Student: The target is a bacterial GYD domain-containing protein: MPIFMMFGKYTTEAMQGISPGRTEKAVRLIKANGGKVVSMYAVMGKHDLVFTLDFPDSESAFATSVALNQLTGITFTTSPVVEVEMFDRLIAKAKEI
The starting antibody Fv is: VH: QVQLQESGPGLVKPSETLSLTCTVSGFSLSYYASHWVRQAPGKGLEWLGVIESDGDTGYNTPFTSRLTISVDTSKNQFSLKLSSVTAADTAVYYCAREEDYVILHWGQGTLVTVSS VL: EIVLTQSPDFQSVTPKEKVTITCRASQSVYENLHWYQQKPDQSPKLLIKHASELQSGIPSRFSGSGSGTDFTLTINSLEAEDAATYYCQQLGWYPATFGQGTKLEIK

Predicted complex (target, then binder):
């Protein structure tokens, strides 16, 4: 399954709703869209949250990103990712012509 | 050690309200979703509803007008009220706790009979 | 509502044989399907979570497979204590639903 990283930033309104219950609802929504939670971290810096998720396809990841924003008011930036080892293999193949 | 125990009257008259309490230990209801499930004699399992860690509830469609699930965190208890009962509501009632988004821990169950 | 249909409803089996129970969902539940065992006068016991993950403390003769709409519980080398009723259950969508159950008896 493709891996996606979702980087979240709290809005002022979303800060009011921080709770374990908010996380529970988010995970149910992820699972209802076919996603699996690999990890969830609260982080310091430019973003407030980093989720690593498996989805069956990019459409599911897209739908989940929109739904999570609507549920929580947290702005998510979603990126498909690959492991660095896979990236290195892809670059090596791309140079072969 | 997570434990759940159902309690309440074993006999309820038709048209009255069935009321059950689940007393929990080994966890806080503020951190875990908790469920009610029933099983009529000789029949399968039927999900009734959930109270999530934030107090939000979800009910099975046939029960939305009759079922109330509530929590008393100070007593470490959550409760079920089912109004306007009939003989069809005779069942073993289980309370249960969710873990890892799956129902994992179950009480022993309590039989409630609806009879005149 | 997602309907879960199990097959068979009942099976009489010989010890040490392989048993397969199926669960079909009316629409995709992805991997949000779980399997329970229930012996007479006992509470249900979780066997398999998330389609294929063996629950801690459950014997390795139990396994689960499938995703989407079609799921299978397998018992390799059935033992006498495995006589019970087995339920599939989805908890990806409210209302949560159970299959109708599969009763296994020992010959």
């Amino acid at each position: 399954m493709p891996i996606f990283m979702m980087f979240g930033k709290y809005t002022t309104e979303a800060m009011q709703g921080i709770s374990p219950g908010r996380t529970e609802k988010a995970v149910r929504l992820i699972k209802a869209n076919g996603g699996k939670v690999v990890s969830m971290y609260a982080v310091m810096g430019k973003h407030d949250l980093v989720f690593t998720l498996d989805f069956p396809d990019s459409e599911s990841a897209f739908a989940t990103s929109v739904a999570l924003n609507q549920l929580t008011g947290i702005t998510f930036t979603t990126s498909p990712v690959v492991e660095v080892e896979m990236f290195d293999r892809l670059i090596a193949k791309a140079k072969e012509i | 050690q997570v434990q759940l125990q159902e309690s309440g009257p074993g006999l309820v008259k038709p048209s009255e309200t069935l009321s059950l309490t689940c007393t929990v230990s080994g966890f806080s209801l503020s951190y875990y979703a908790s469920h009610w499930v029933r099983q009529a004699p000789g029949k399968g399992l039927e999900w009734l509803g959930v109270i999530e860690s934030d107090g939000d509830t979800g009910y099975n469609t046939p029960f939305t007008s009759r079922l109330t699930i509530s929590v008393d965190t100070s007593k470490n208890q959550f409760s079920l009220k089912l109004s306007s009962v009939t003989a069809a509501d005779t069942a073993v009632y289980y309370c249960a706790r969710e873990e890892d988004y799956v129902i994992l821990h179950w009480g022993q169950g309590t039989l409630v009979t609806v009879s005149s | 509502e997602i309907v879960l249909t199990q097959s068979p409803d009942f099976q009489s089996v010989t010890p040490k044989e392989k048993v397969t129970i199926t669960c079909r969902a009316s629409q995709s539940v992805y991997e949000n399907l779980h399997w329970y065992q229930q012996k007479p006068d006992q509470s249900p016991k979780l066997l398999i979570k998330h389609a294929s993950e063996l629950q801690s403390g459950i014997p390795s003769r139990f396994s689960g497979s499938g995703s989407g709409t079609d799921f299978t519980l397998t018992i390799n080398s059935l033992e006498a204590e495995d006589a019970a009723t087995y339920y599939c259950q989805q908890l990806g969508w409210y209302p949560a639903t159970f299959g109708q159950g599969t009763k296994l008896e020992i010959k």

Tutor: All structures and binding outcomes here are computed predictions, not measurements.

Student: Numbering each chain sequentially, what happens with heavy-chain L29S+S53L and light-chain S52N+W93F?

Tutor: Predicted binding is weaker. Originally, heavy-chain Ser53 hydrogen-bonds to target Glu24, and light-chain Trp93 to the backbone of target Ala32, while the other two positions make no steady contact. Leucine and phenylalanine side chains cannot form such bonds, but the variant has no reliable pose to confirm that explanation.

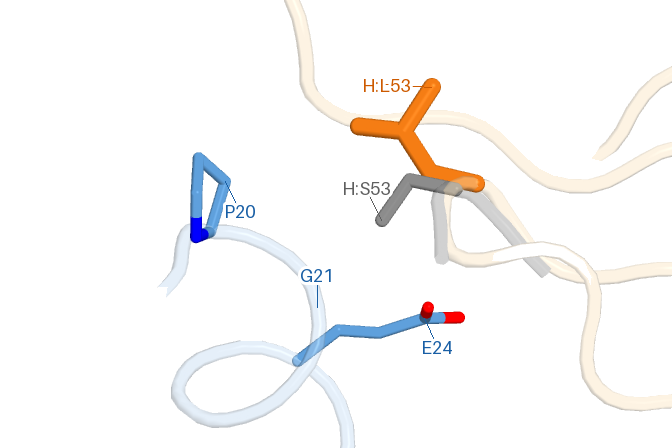
Heavy-chain S53L near target Glu24, with the old side chain gray, the new one orange and target residues blue. Here and below, any dashes link polar atoms that lie close in one sampled model; the text follows the consensus of the predictions, so the two can differ.

Student: What about heavy-chain E52D with light-chain E31A+N32D+G92E?

Tutor: It comes out far behind in the prediction, with no dependable placement. Heavy-chain Glu52 starts with salt bridges to target Lys25 and Arg28, and light-chain Glu31 with one to target Lys36. Shortening one acid and removing the other may disrupt these, though the swaps near target Lys31 and Ala32 could also contribute.

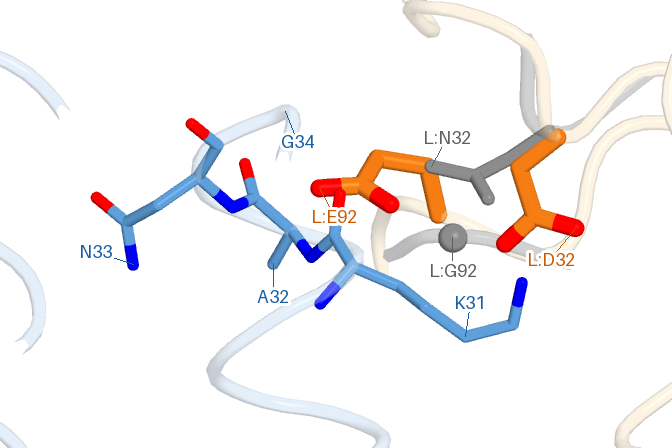
Light-chain G92E+N32D overlaid on the earlier pose, near target Lys31 and Ala32.

Student: And heavy-chain D56E alone?

Tutor: The swap is predicted to impair binding. Heavy-chain Asp56 rests against target Lys25 and forms a salt bridge. Glutamate keeps the charge but adds a carbon, so reach may matter, although its placement is uncertain.

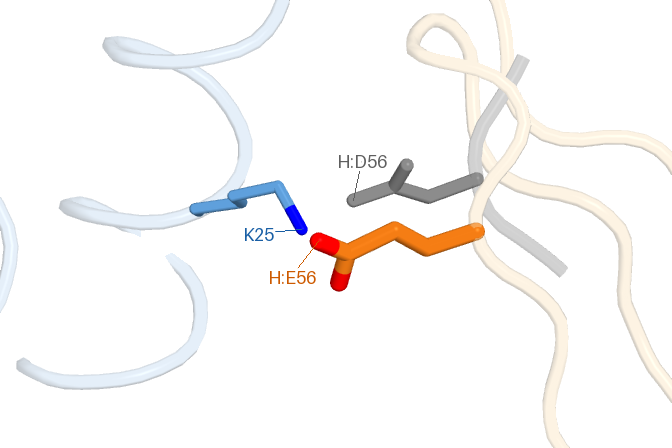
Heavy-chain D56E beside target Lys25.

Student: How does heavy-chain D54H+D56Y+Y101M with light-chain N32W fare?

Tutor: It underperforms badly in silico and finds no convincing pose. Two acids that pair with target Lys25 disappear, as does the ring lying across target Glu24, Val27, Arg28 and Lys31. A bulky tryptophan also replaces the asparagine bonded to target Lys31's backbone. Any of these could hurt.

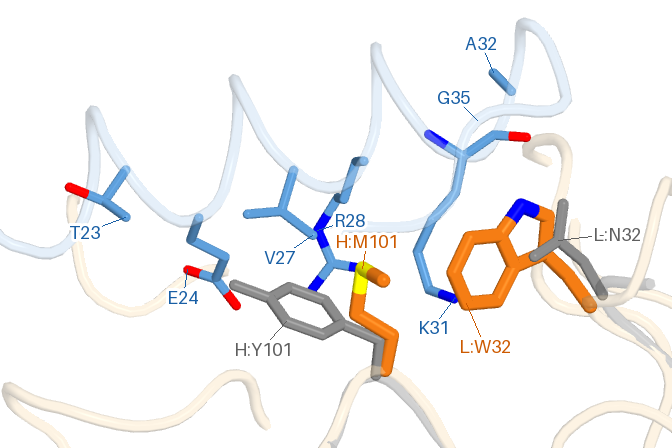
Heavy-chain Y101M and light-chain N32W overlaid on the earlier pose, near target Arg28 and Lys31.

Student: What does heavy-chain E52D+S53D+G55L+E99Y do?

Tutor: The modelled interaction gets much weaker, and the new contacts are unclear. Heavy-chain Ser53, a hydrogen-bond partner of target Glu24, becomes an acid that may repel it, while the neighboring salt-bridging acid shortens. Heavy-chain Gly55 and Glu99 have no steady contacts to lose.

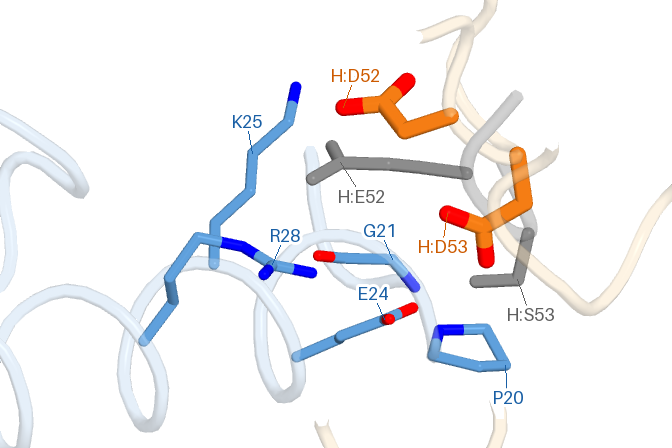
Heavy-chain E52D+S53D near target Glu24, Lys25 and Arg28.

Student: And heavy-chain E98P with light-chain Y30I+E31K+Y94F?

Tutor: Predicted binding is far weaker. Target Arg28 loses the acid of heavy-chain Glu98 and the hydrogen-bonding hydroxyl of light-chain Tyr94, and the partner of target Lys36 turns positive. Poorer charge matching is plausible, but no trustworthy pose emerges.

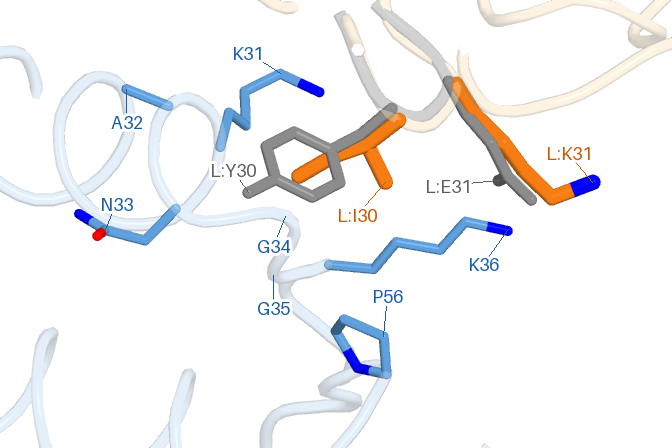
Light-chain Y30I+E31K overlaid on the earlier pose, near target Gly34 and Lys36.

Student: What about just light-chain Y30F+N32D?

Tutor: This falls far behind in the prediction, without a settled pose. Light-chain Tyr30 lies against target Ala32, Asn33 and Gly34, and light-chain Asn32 hydrogen-bonds to target Lys31's backbone. Aspartate cannot donate a hydrogen bond as asparagine does, though the missing tyrosine hydroxyl could matter too.

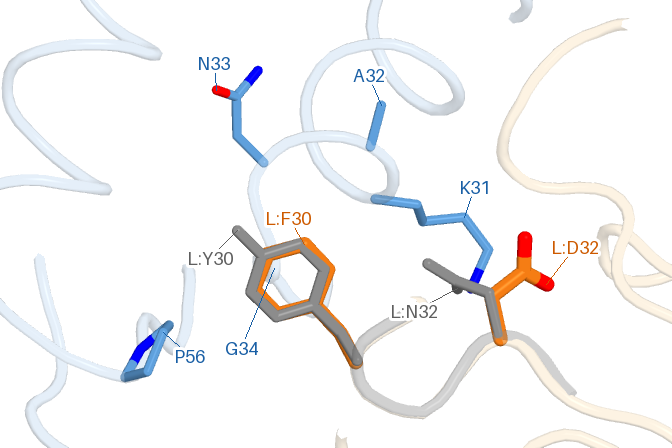
Light-chain Y30F+N32D overlaid on the earlier pose, near target Lys31 through Gly34.

Student: How about heavy-chain Y31L+E98D with light-chain Y30N+G92D?

Tutor: It is predicted to impair binding severely. The acid paired with target Arg28 shortens, light-chain Tyr30 loses its ring, and a charge appears near target Ala32. The variant cannot be placed reliably, and these effects cannot be separated.

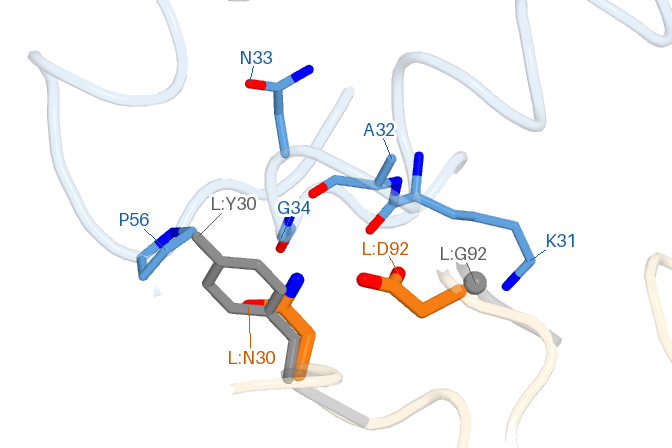
Light-chain Y30N+G92D overlaid on the earlier pose, near target Ala32 through Gly34.

Student: What comes of heavy-chain L29S+A33V with light-chain E31D+H50E?

Tutor: Predicted binding is stronger, making this the best design so far. Light-chain His50 only grazes target Lys31, whereas glutamate forms salt bridges with target Lys31 and Lys36. Light-chain Asp31 keeps the bridge to that Lys36. Heavy-chain Val33 presses on target Glu24, and heavy-chain Tyr31 joins the interface, although heavy-chain Glu52 and Ser53 lose bonds to target Arg28 and Glu24, respectively. The added charge pairing may help, but no swap is isolated.

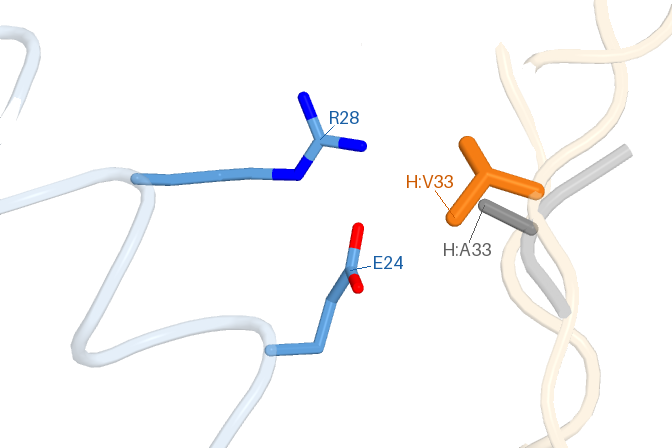
Heavy-chain A33V near target Glu24 and Arg28.

Student: Building on that, what does light-chain Y94H do?

Tutor: Predicted binding is about the same, so the swap is not kept. Tyrosine's hydrogen bond to target Arg28 goes and histidine makes no lasting contact, suggesting that this bond is dispensable here.

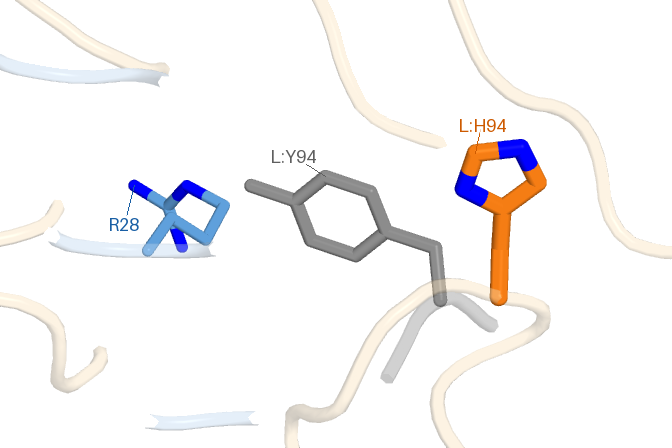
Light-chain Y94H near target Arg28.

Student: And light-chain P95T?

Tutor: It outperforms the best design so far in silico and is carried forward. Neither residue steadily touches the target. However, light-chain Trp93 gains packing against target Arg28 and Leu29, and heavy-chain Glu52 regains its bridge to that arginine. Removing proline's backbone constraint may let the loop settle differently.

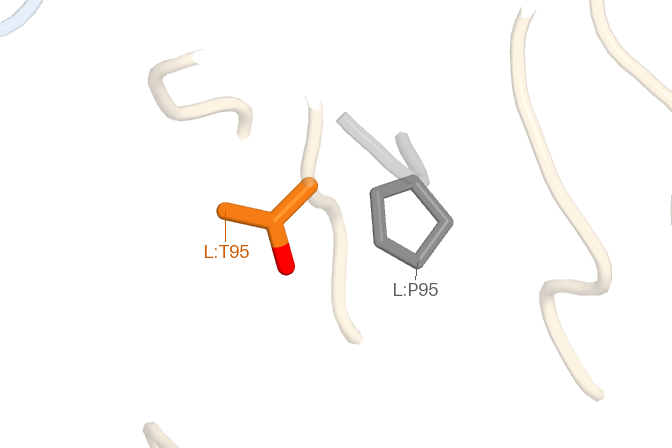
Light-chain P95T, with no target residue close enough to draw.

Student: What if light-chain D31E restores the longer acid?

Tutor: The modelled interaction is essentially unchanged, and aspartate stays. Both acids form a salt bridge with target Lys36, so either length seems acceptable.

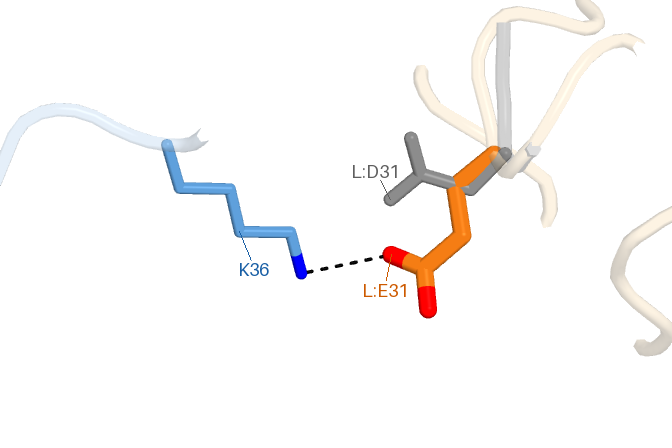
Light-chain D31E beside target Lys36.

Student: How does light-chain W93F do alone?

Tutor: It comes out about level in the prediction, and tryptophan stays. Phenylalanine still lies against target Arg28, Leu29 and Leu71, losing target Ala32 but adding a backbone hydrogen bond with the arginine. Heavy-chain Val33 and Glu52 lose their contacts with that arginine. A smaller ring appears sufficient.

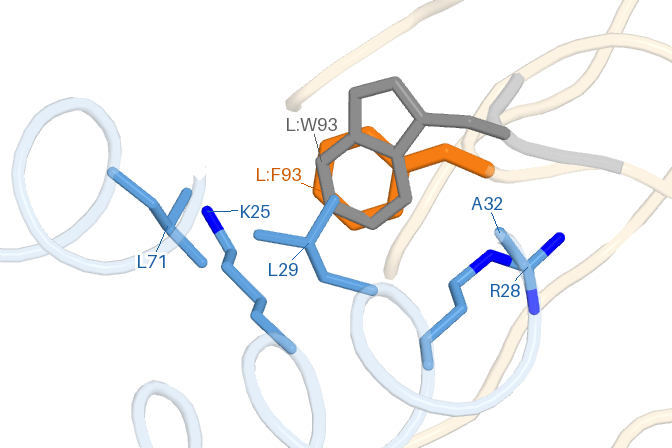
Light-chain W93F among target Arg28, Leu29, Ala32 and Leu71.

Student: What about heavy-chain V33A with light-chain Y94H?

Tutor: The pair is predicted to improve binding, and both swaps are kept. Valine by now rests on target Arg28, which the new alanine and histidine only brush. Elsewhere, heavy-chain Ser29 gains a hydrogen bond to target Glu24, and light-chain Trp93 gains packing on target Lys25 and a backbone hydrogen bond with target Arg28. Heavy-chain Glu52 and Tyr101 lose bonds to target Arg28 and Glu24, respectively. Since Y94H alone is neutral earlier, the benefit may reflect the smaller alanine or the combination.

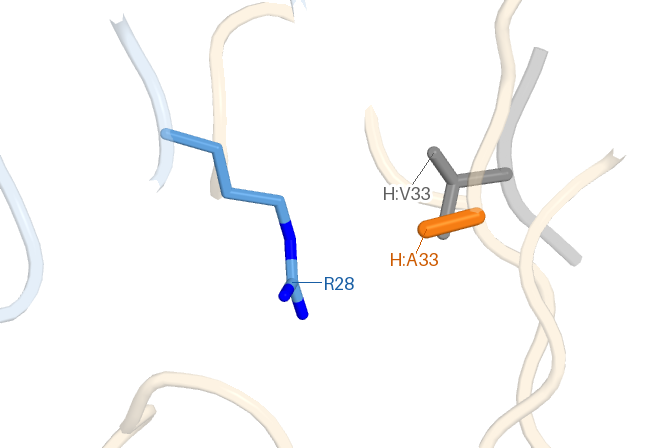
Heavy-chain V33A near target Arg28.

Student: And light-chain D31E in this setting?

Tutor: Predicted binding again holds steady, so aspartate remains. Glutamate keeps the bridge to target Lys36, while light-chain Glu50 loses its own at no evident cost.

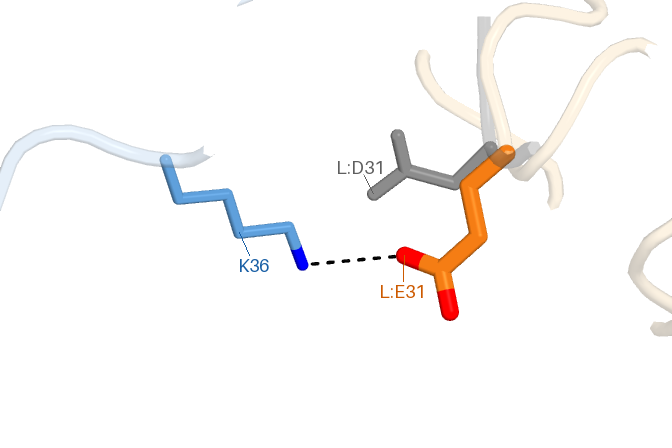
Light-chain D31E next to target Lys36.

Student: What happens with heavy-chain Y31D+E52W+Y101W and light-chain Y30N?

Tutor: The modelled interaction gets far weaker. Heavy-chain Tyr31 covers target Glu24, Lys25 and Arg28, whereas aspartate sits by target Pro20 and Gly21. Heavy-chain Trp52 touches target Lys25 but cannot form a salt bridge, and heavy-chain Trp101 leaves target Arg28. Light-chain Asn30 keeps target Gly34 but loses target Asn33 and Pro56. New hydrogen bonds form, but apparently do not repay the lost packing and charge pairing.

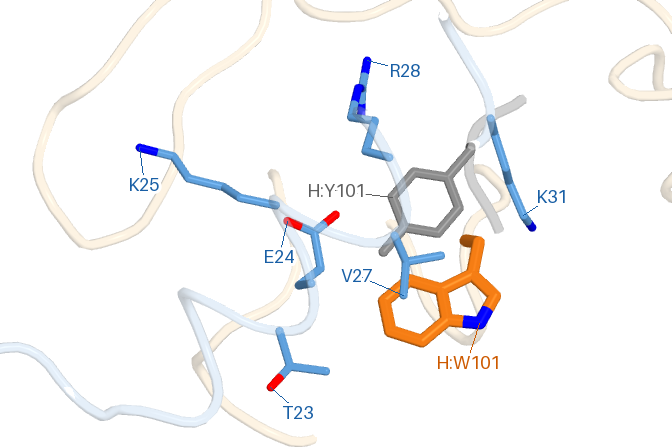
Heavy-chain Y101W near target Glu24, Val27, Arg28 and Lys31.

Student: And light-chain G92L?

Tutor: It underperforms in silico. Like glycine, leucine only skims the target near Ala32. Heavy-chain Ser29 loses its bond to target Glu24, heavy-chain Tyr31 leaves target Lys25, and light-chain Tyr30 leaves target Pro56. The added bulk may shift the whole binder.

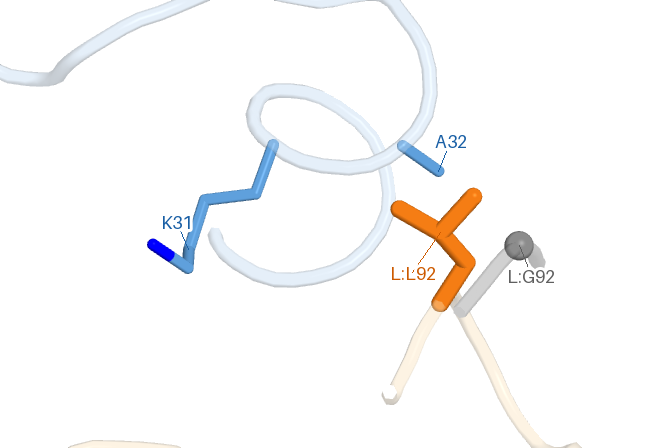
Light-chain G92L near target Lys31 and Ala32.

Student: Which design is best overall?

Tutor: The one with heavy-chain L29S and light-chain E31D+H50E+Y94H+P95T. It comes out far ahead of the start in the prediction, with a moderately confident interface: VH: QVQLQESGPGLVKPSETLSLTCTVSGFSSSYYASHWVRQAPGKGLEWLGVIESDGDTGYNTPFTSRLTISVDTSKNQFSLKLSSVTAADTAVYYCAREEDYVILHWGQGTLVTVSS VL: EIVLTQSPDFQSVTPKEKVTITCRASQSVYDNLHWYQQKPDQSPKLLIKEASELQSGIPSRFSGSGSGTDFTLTINSLEAEDAATYYCQQLGWHTATFGQGTKLEIK

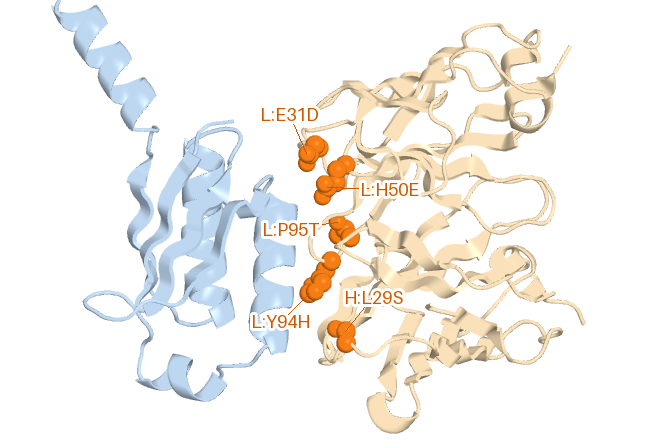
The final complex, with the target pale blue, the binder pale orange and side chains that differ from the start as orange spheres.

Student: So what does this target want from a binder?

Tutor: The predictions favor acids facing its positive residues: heavy-chain Glu52, Asp54 and Asp56 around target Lys25, heavy-chain Glu98 at target Arg28, and light-chain Glu50 with either Asp31 or Glu31 at target Lys36.

They also favor aromatic packing. Heavy-chain Tyr31 and Tyr101 lie along the target helix, light-chain Tyr30 covers target Asn33, Gly34 and Pro56, and light-chain Trp93 or Phe93 reaches target Leu29 and Leu71. Small polar residues supply hydrogen bonds, from heavy-chain Ser29 to target Glu24 and from light-chain Asn32 to target Lys31's backbone. Threonine is preferred to proline at light-chain position 95, probably indirectly.

Single swaps argue against lengthening heavy-chain Asp56 or adding bulk at light-chain Gly92. Less certainly, the combined swaps argue against removing or shortening the heavy-chain acids above, replacing light-chain Asn32, or exchanging the packing tyrosines.